Designing a minibinder against an actinomycete MarR regulator

The target is a MarR family transcriptional regulator from Actinomycetes, or possibly one domain of it. The site is mostly helical, with hydrophobic, polar and charged side chains. All structures and binding effects described here are computed, not measured.

Target sequence: MAQHLSYVDIARRLDRPTSTVSREVARNGGPARYRAELAQLATTHRARRRPQPSAPAQRTIKHLGPGPDATAAFVTDLTTALVESGLPRTAARVMACLYASDTGSRTALEMAQYLQVSAATISQAVRLLERQGLICRGRDDRGRRHRYFLDDNAGLRTVRASVAANHRLAATALRGAEVFGADTAAGGRLALTGRFLQRLGDDLTRSAEKHWRDMFGDEGEEHTPTRDALTE

Starting binder, 73 residues: DDFDFFLNMNEDDLDKLVKEISSKFDGFFSDIESDSKDSDSSKSFKFLLFFLFPHYFFNDIIRAFFSFLRRKS

Folding the sequences together gives this model.
């Protein structure tokens, strides 16, 4: 007869992944809409393998998905989502700028021009992202300028970073359970919280690593960026 | 009380809860993987989905769990 706030109730809430941010992204073309638009672009890309008119035939943009303005709006939405996941705003803008790049890379000057900020501002953001392993510095061909690009494993490292923060919270909760004693109200809550976060983080890591490998094969093994230890 | 419920939750109940939640993550990743096999998706698109997953699903799950523990049902 104790109130049974069951895992069924939690699972029901998870079937509706509705947060303020999720609703805003969904209304503005969130993940499902983004995948639909990319599928539309892929269909157009296959059609463009046939001889296509060259001209400024971008008038078809309206029929085939986002044009330049819609792309810029999505980059803004991606920046917002990255800030919500914990990136400083300029770093998030740099990453979104790189995602939108056709070549997959940009110099600091190109990013400063695109984002309309100073080169010093870009330099600070790039150092942060590079230190965290979220972007890579490409080399010179013959130029003396560095080009920055998204690492093939950036997505997986972002998931691992989220899990690492979660594991630190779990460890803190488990230490608190020791301090208060498992037979106290606070100790019991902390013990349950810590074990939940630890197991969830382990399962998420395992699933993400498995599916990443299945999606990208061994490409991540050939490209090993500079890295910091994620565990402390 | 919600607190009494969690004090009596055994390891099997916790394991079932975590597996239920984790299956949602696995389903999300499997859907992305299936899409990439059926199209010439760019790695940038796959990177984008990996960035968005922690933001939309992990944070919502954590919030739901903490809300569950606040003694409101």
């Amino acid at each position: 007869m104790a109130q049974h706030l069951s895992y069924v109730d939690i699972a029901r809430r998870l079937d509706r992944p509705t947060s303020t941010v999720s609703r805003e992204v969904a209304r503005n073309g969130g993940p499902a809409r983004y995948r639909a638009e990319l599928a539309q672009l892929a269909t157009t890309h296959r059609a463009r393998r046939r001889p296509q008119p060259s001209a400024p035939a971008q008038r078809t943009i309206k029929h085939l998905g986002p044009g330049p303005d819609a792309t810029a709006a999505f980059v803004t939405d991606l920046t917002t989502a990255l800030v919500e996941s914990g990136l400083p705003r300029t770093a998030a803008r740099v990453m979104a700028c790189l995602y939108a790049s056709d070549t997959g890379s940009r110099t600091a000057l190109e990013m400063a021009q695109y984002l309309q900020v100073s080169a010093a501002t870009i330099s600070q953001a790039v150092r942060l992202l590079e230190r965290q392993g979220l972007i890579c510095r490409g080399r010179d061909d013959r130029g003396r300028r560095h080009r920055y690009f998204l690492d093939d494993n950036a997505g997986l490292r972002t998931v691992r970073a989220s899990v690492a923060a979660n594991h630190r919270l779990a460890a803190t909760a488990l230490r608190g359970a020791e301090v208060f004693g498992a037979d106290t109200a606070a100790g019991g809550r902390l013990a349950l919280t810590g074990r939940f976060l630890q197991r969830l983080g382990d399962d998420l890591t395992r699933s993400a690593e498995k599916h990443w490998r299945d999606m990208f094969g061994d490409e991540g093994e050939e490209h090993t960026p500079t890295r910091d230890a994620l565990t402390e | 009380d919600d607190f009494d419920f969690f004090l009596n939750m055994n390891e099997d109940d916790l394991d079932k809860l975590v597996k239920e939640i984790s299956s949602k993550f696995d389903g999300f990743f499997s859907d992305i993987e299936s899409d990439s096999k059926d199209s010439d998706s760019s790695k940038s698109f796959k990177f984008l989905l990996f960035f968005l997953f922690p933001h939309y699903f992990f944070n919502d799950i954590i919030r739901a769990f903490f809300s569950f523990l606040r003694r409101k049902s």

Each design mutates the parent, the best binder so far. Mutated residues belong to the binder, and their contact partners to the target.

The first design combines Asp15→Phe and Ser22→Gly in helix 2. The starting binder cannot be placed reliably, so neither residue has known contacts. With these mutations, the binder is predicted to bind more loosely. Its position remains uncertain, though glycine may destabilize the helix.

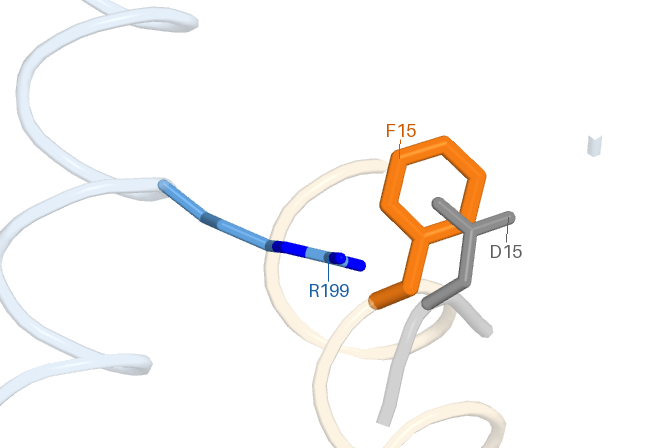
Asp15→Phe near target Arg199, with the old side chain gray, the new one orange and target residues blue. Here and below, any dashes link polar atoms that lie close in one sampled model; only those that persist from model to model count as bonds in the text.

Asp1→Glu, at the N-terminus, and Ile62→Val, in helix 3, also change residues with no established partners. The edited binder is expected to bind about as strongly. Both mutations are conservative, and no reliable binding mode emerges.

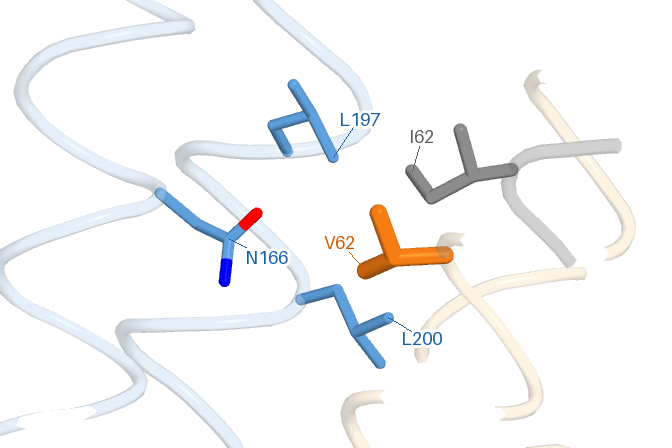
Ile62→Val with target Asn166, Leu197 and Leu200.

Ser44→Lys and Asn59→Lys alter helix 3, whose contacts are likewise undefined. Predicted recognition of the target improves, and this design becomes the parent. The binder now docks in a defined way, with Lys44 against target Asp152, Trp212 and Phe216, while Lys59 finds no consistent partner. Lysine's long stem and positive tip plausibly suit that aromatic and acidic patch, but neither mutation is tested alone.

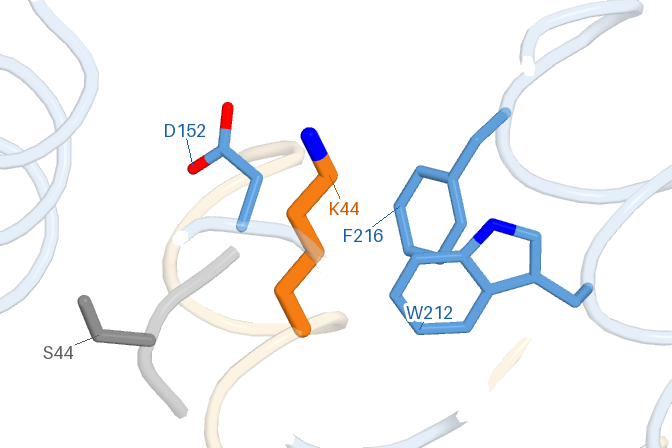
Ser44→Lys with target Asp152, Trp212 and Phe216, the old binder overlaid on the new pose.

Ile21→Met replaces a helix 2 residue nestled against target Ile10, Leu14, Phe196 and Leu200, while Asp40→Arg replaces a helix 3 residue touching Phe216. These appear to leave predicted affinity lower. The binder shifts, Met21 only grazes Phe196 and Leu200, and Arg40 has no lasting contact. Branched isoleucine may fit this hydrophobic surface better than flexible methionine.

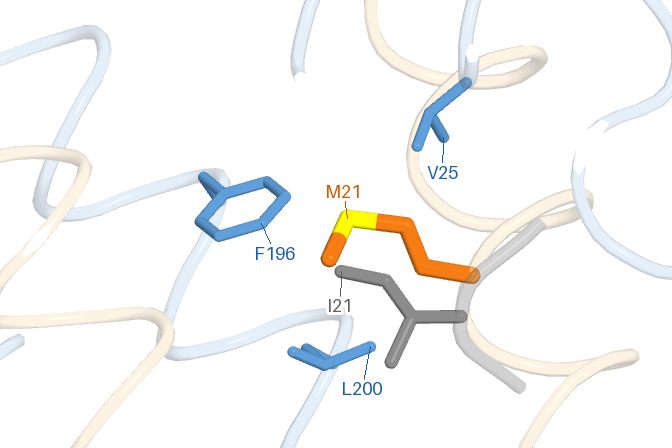
Ile21→Met with target Val25, Phe196 and Leu200, the old binder overlaid on the new pose.

Asp38→Ile and Lys72→Asn change loop residues that do not regularly meet the target. In the model, engagement is comparable to the parent's, and the parent stays. Although the binder moves, Ile38 remains free and Asn72 merely brushes Arg189, so both positions seem peripheral.

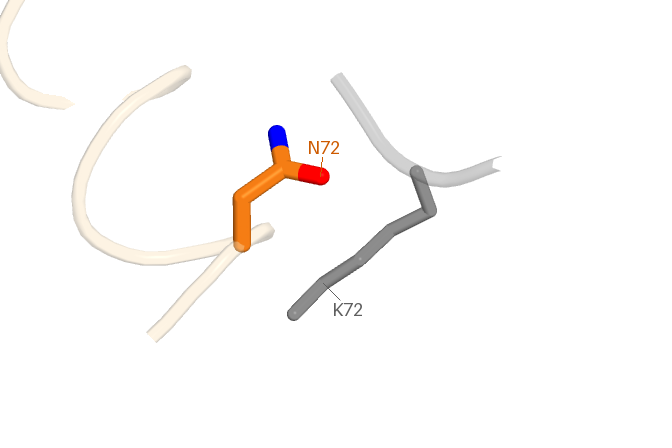
Lys72→Asn, the old binder overlaid on the new pose, with no target residue close enough to draw.

Phe28→Ile changes a helix 2 residue without a steady partner, and Lys44→Trp replaces the lysine on target Asp152, Trp212 and Phe216. This variant is predicted to bind less avidly than the parent. It no longer docks reliably, perhaps because tryptophan is bulky and uncharged, or because Phe28 supports the binder's own fold.

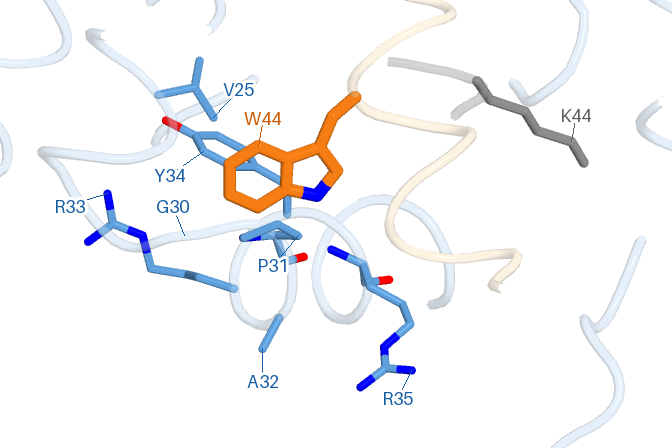
Lys44→Trp overlaid on the earlier pose, with target Val25 and Gly30 through Arg35.

Met9→Phe alters a loop residue lightly touching target Leu192, and Phe51→His a helix 3 residue resting on Val159. With both in place, modelled binding is looser. The docking becomes uncertain. Polar histidine may be a poor substitute against valine, though the added bulk at position 9 could also matter.

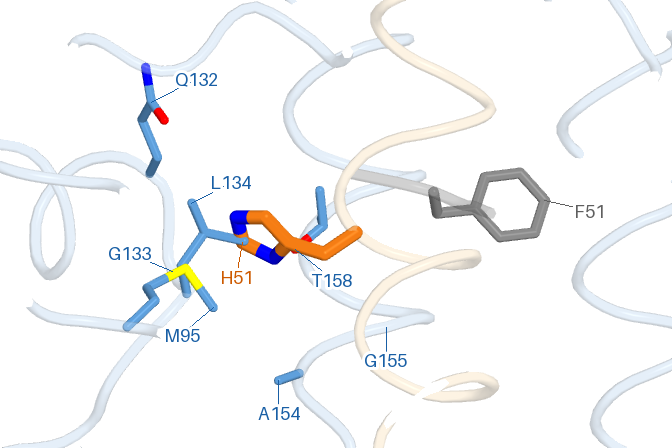
Phe51→His overlaid on the earlier pose, with target residues including Met95, Leu134 and Thr158.

Ser22→Asn replaces a serine hydrogen-bonded to target Asp203, and Phe47→Tyr a helix 3 ring lying against Gly155, Ala208, Trp212 and Met215. The edited binder is expected to bind far less strongly. No dependable placement survives. Tyrosine's hydroxyl may be hard to bury in that nonpolar patch, and asparagine is a poor helix former.

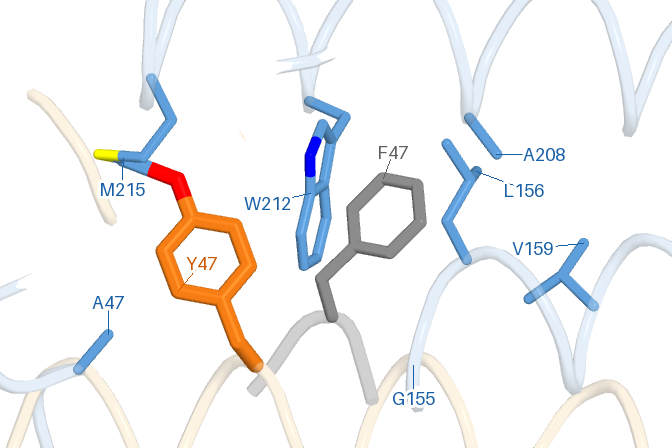
Phe47→Tyr with target residues including Gly155, Ala208, Trp212 and Met215.

Phe5→Glu changes a helix 1 residue grazing target Ala2, while Ser22→Thr revisits the partner of Asp203. Predicted recognition continues essentially unaltered, and the parent is kept. The binder shifts and Glu5 has no regular contact. Thr22 touches Asp203 without the hydrogen bond, suggesting that this bond is dispensable.

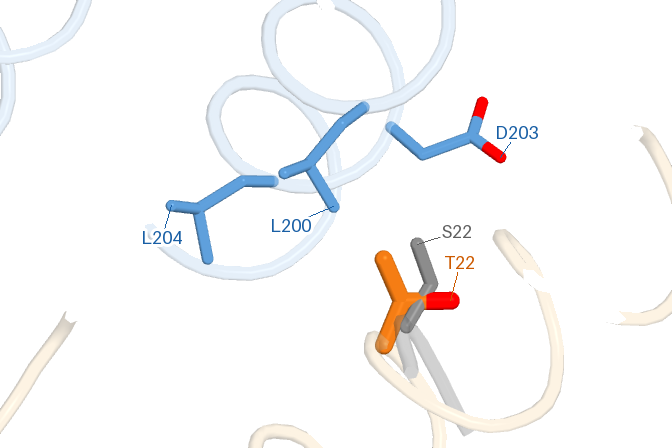
Ser22→Thr with target Leu200, Asp203 and Leu204.

Lys24→Phe replaces a helix 2 residue against target Ala11 and Leu14, and Phe50→Gln a helix 3 residue with no stable partner. These leave computed affinity much lower. The binder cannot be placed with confidence, and the parent's contacts do not explain so large a loss.

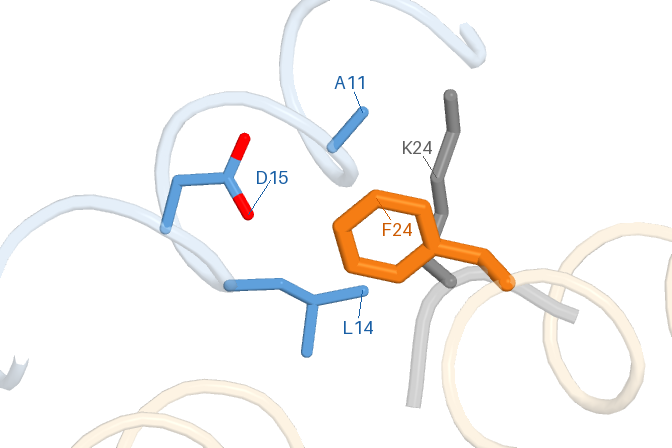
Lys24→Phe overlaid on the earlier pose, with target Ala11, Leu14 and Asp15.

Lys43→Tyr and Leu52→Lys both lie in helix 3, where Lys43 touches target Phe216 and Leu52 sits against Leu82 and Ser85. Modelled engagement is reduced relative to the parent. The defined binding mode disappears, possibly because Lys52 brings a charge into a hydrophobic contact.

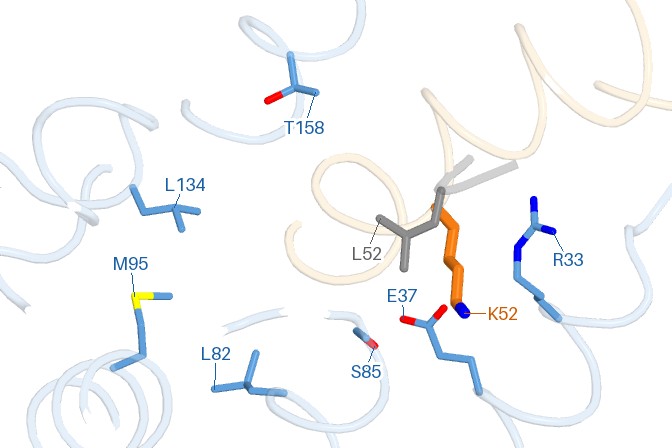
Leu52→Lys with target residues including Leu82, Ser85 and Met95.

Phe6→Tyr changes a helix 1 residue skimming target Leu192, and Phe47→Arg replaces the ring on Gly155, Ala208, Trp212 and Met215. This variant is predicted to bind more avidly and becomes the parent. The binder repositions, with Tyr6 against Arg189. Arg47 lies along Asp152, Trp212 and Phe216 and hydrogen-bonds to the Asp152 backbone, while binder Lys44 moves to target Tyr99. Arginine may succeed where tyrosine does not by reaching out to this more polar patch.

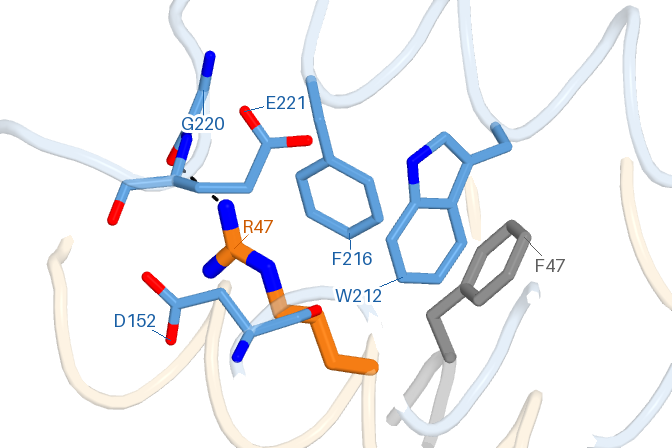
Phe47→Arg with target residues including Asp152, Trp212 and Phe216, the old binder overlaid on the new pose.

Pro54→Ala and His55→Arg change neighbors in helix 3. The proline touches target Thr158 and Val159, and the histidine hydrogen-bonds to the Ser85 backbone. The binder is now predicted to bind more tightly, and both mutations are kept. Ala54 stays on Thr158, while Arg55 retains the backbone bond, adds one to the Ser85 side chain and reaches Leu87. The binder shifts, its Phe25 gaining target Ala208 and its Phe57 gaining Leu204, while its Phe58 and Ile62 lose some packing. Removing proline probably regularizes the helix, and arginine offers more reach and more hydrogen-bond donors.

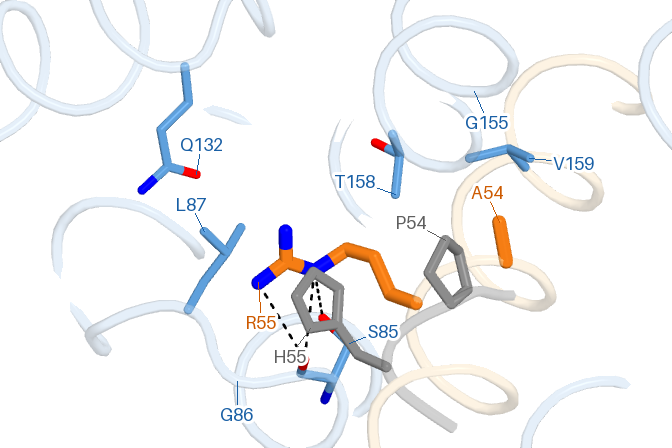
Pro54→Ala and His55→Arg with target residues including Ser85, Leu87 and Thr158.

Phe29→Tyr and Ile32→Leu lie in helix 2, where Phe29 meets target Ala208 and His211, and Ile32 meets Met215. The edited binder is expected to bind more strongly, making it the new parent. Tyr29 keeps only His211, and Leu32 stays on Met215. Elsewhere, binder Tyr6 gains target Leu192 and binder Glu33 meets Asp214. These contacts explain little, although leucine's stronger helix preference may help.

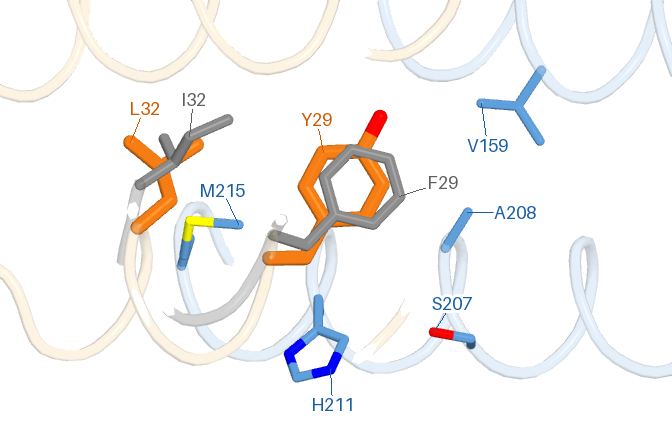
Phe29→Tyr and Ile32→Leu with target residues including Ala208, His211 and Met215.

Phe3→Asp replaces a helix 1 ring on target Ala185, and Asp60→Ile a helix 3 residue just reaching Tyr34. Predicted recognition deteriorates. Ile60 gains Val25, but Asp3 only brushes Arg189, and binder Tyr6 loses target Leu192. The lost hydrophobic packing of helix 1 may outweigh the new contacts.

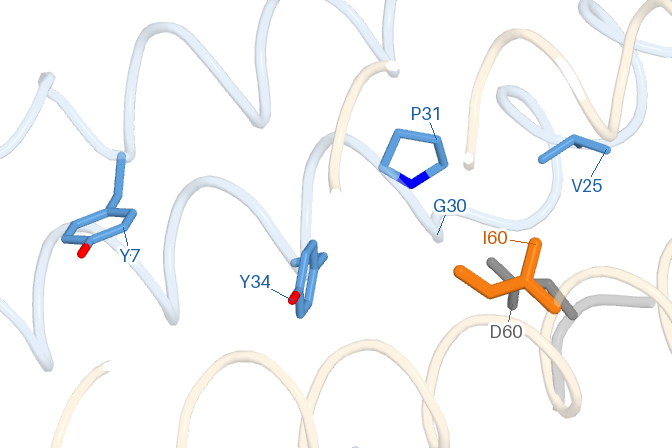
Asp60→Ile with target residues including Val25 and Tyr34.

Met9→Val changes the residue now resting on target Leu192, and Ile62→Phe one that skims Asn166 and Leu169. These seem to leave computed affinity where it was, so the parent stands. Val9 keeps Leu192 and Phe62 settles against Leu169 and Leu197, suggesting that both positions tolerate some change in hydrophobic size.

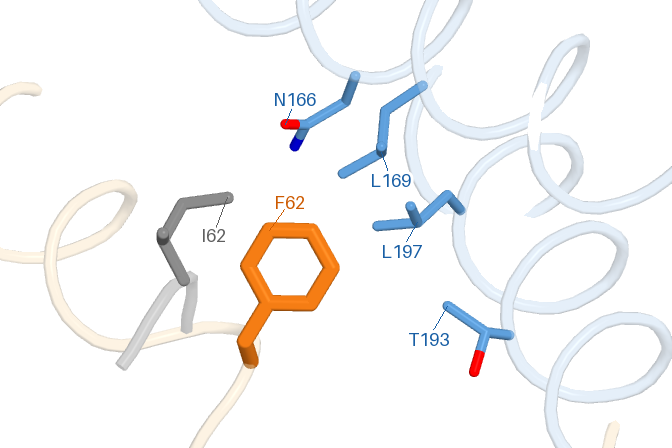
Ile62→Phe with target Asn166, Leu169, Thr193 and Leu197.

The best design carries Phe6→Tyr, Phe29→Tyr, Ile32→Leu, Ser44→Lys, Phe47→Arg, Pro54→Ala, His55→Arg and Asn59→Lys. It has a confidently modelled interface and is predicted to bind far better than the starting binder.

Final sequence: DDFDFYLNMNEDDLDKLVKEISSKFDGFYSDLESDSKDSDSSKKFKRLLFFLFARYFFKDIIRAFFSFLRRKS

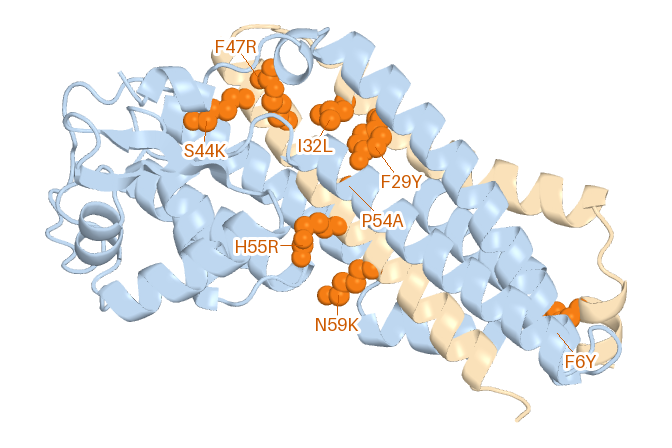
The final complex, with the target pale blue, the binder pale orange and side chains that differ from the start as orange spheres.

The predictions favor a hydrophobic center bordered by long polar side chains, although paired mutations leave individual contributions uncertain. In helix 3, binder Phe50 covers target Gly155, Ala208, Trp212 and Met215, Phe51 sits among Leu82, Met95 and Leu134, and Leu52 meets Leu38 and Leu82. In helix 2, binder Leu14, Val18 and Ile21 cover target Phe196, with Tyr29 and Leu32 further along on His211 and Met215. At the borders, binder Lys44, Arg55 and Lys59 hydrogen-bond to target Tyr99, Ser85 and Glu84, respectively. Binder Arg47 pairs with target Glu219, and binder Glu11 and Asp15 with Arg199.

The modelled results favor alanine over proline at binder position 54, serine or threonine at 22, and isoleucine at 21. They argue against polar replacements at 3 and 50 through 52, tryptophan at 44, tyrosine at 47, and phenylalanine at 24. Binder positions 5, 38, 62 and 72 appear more forgiving.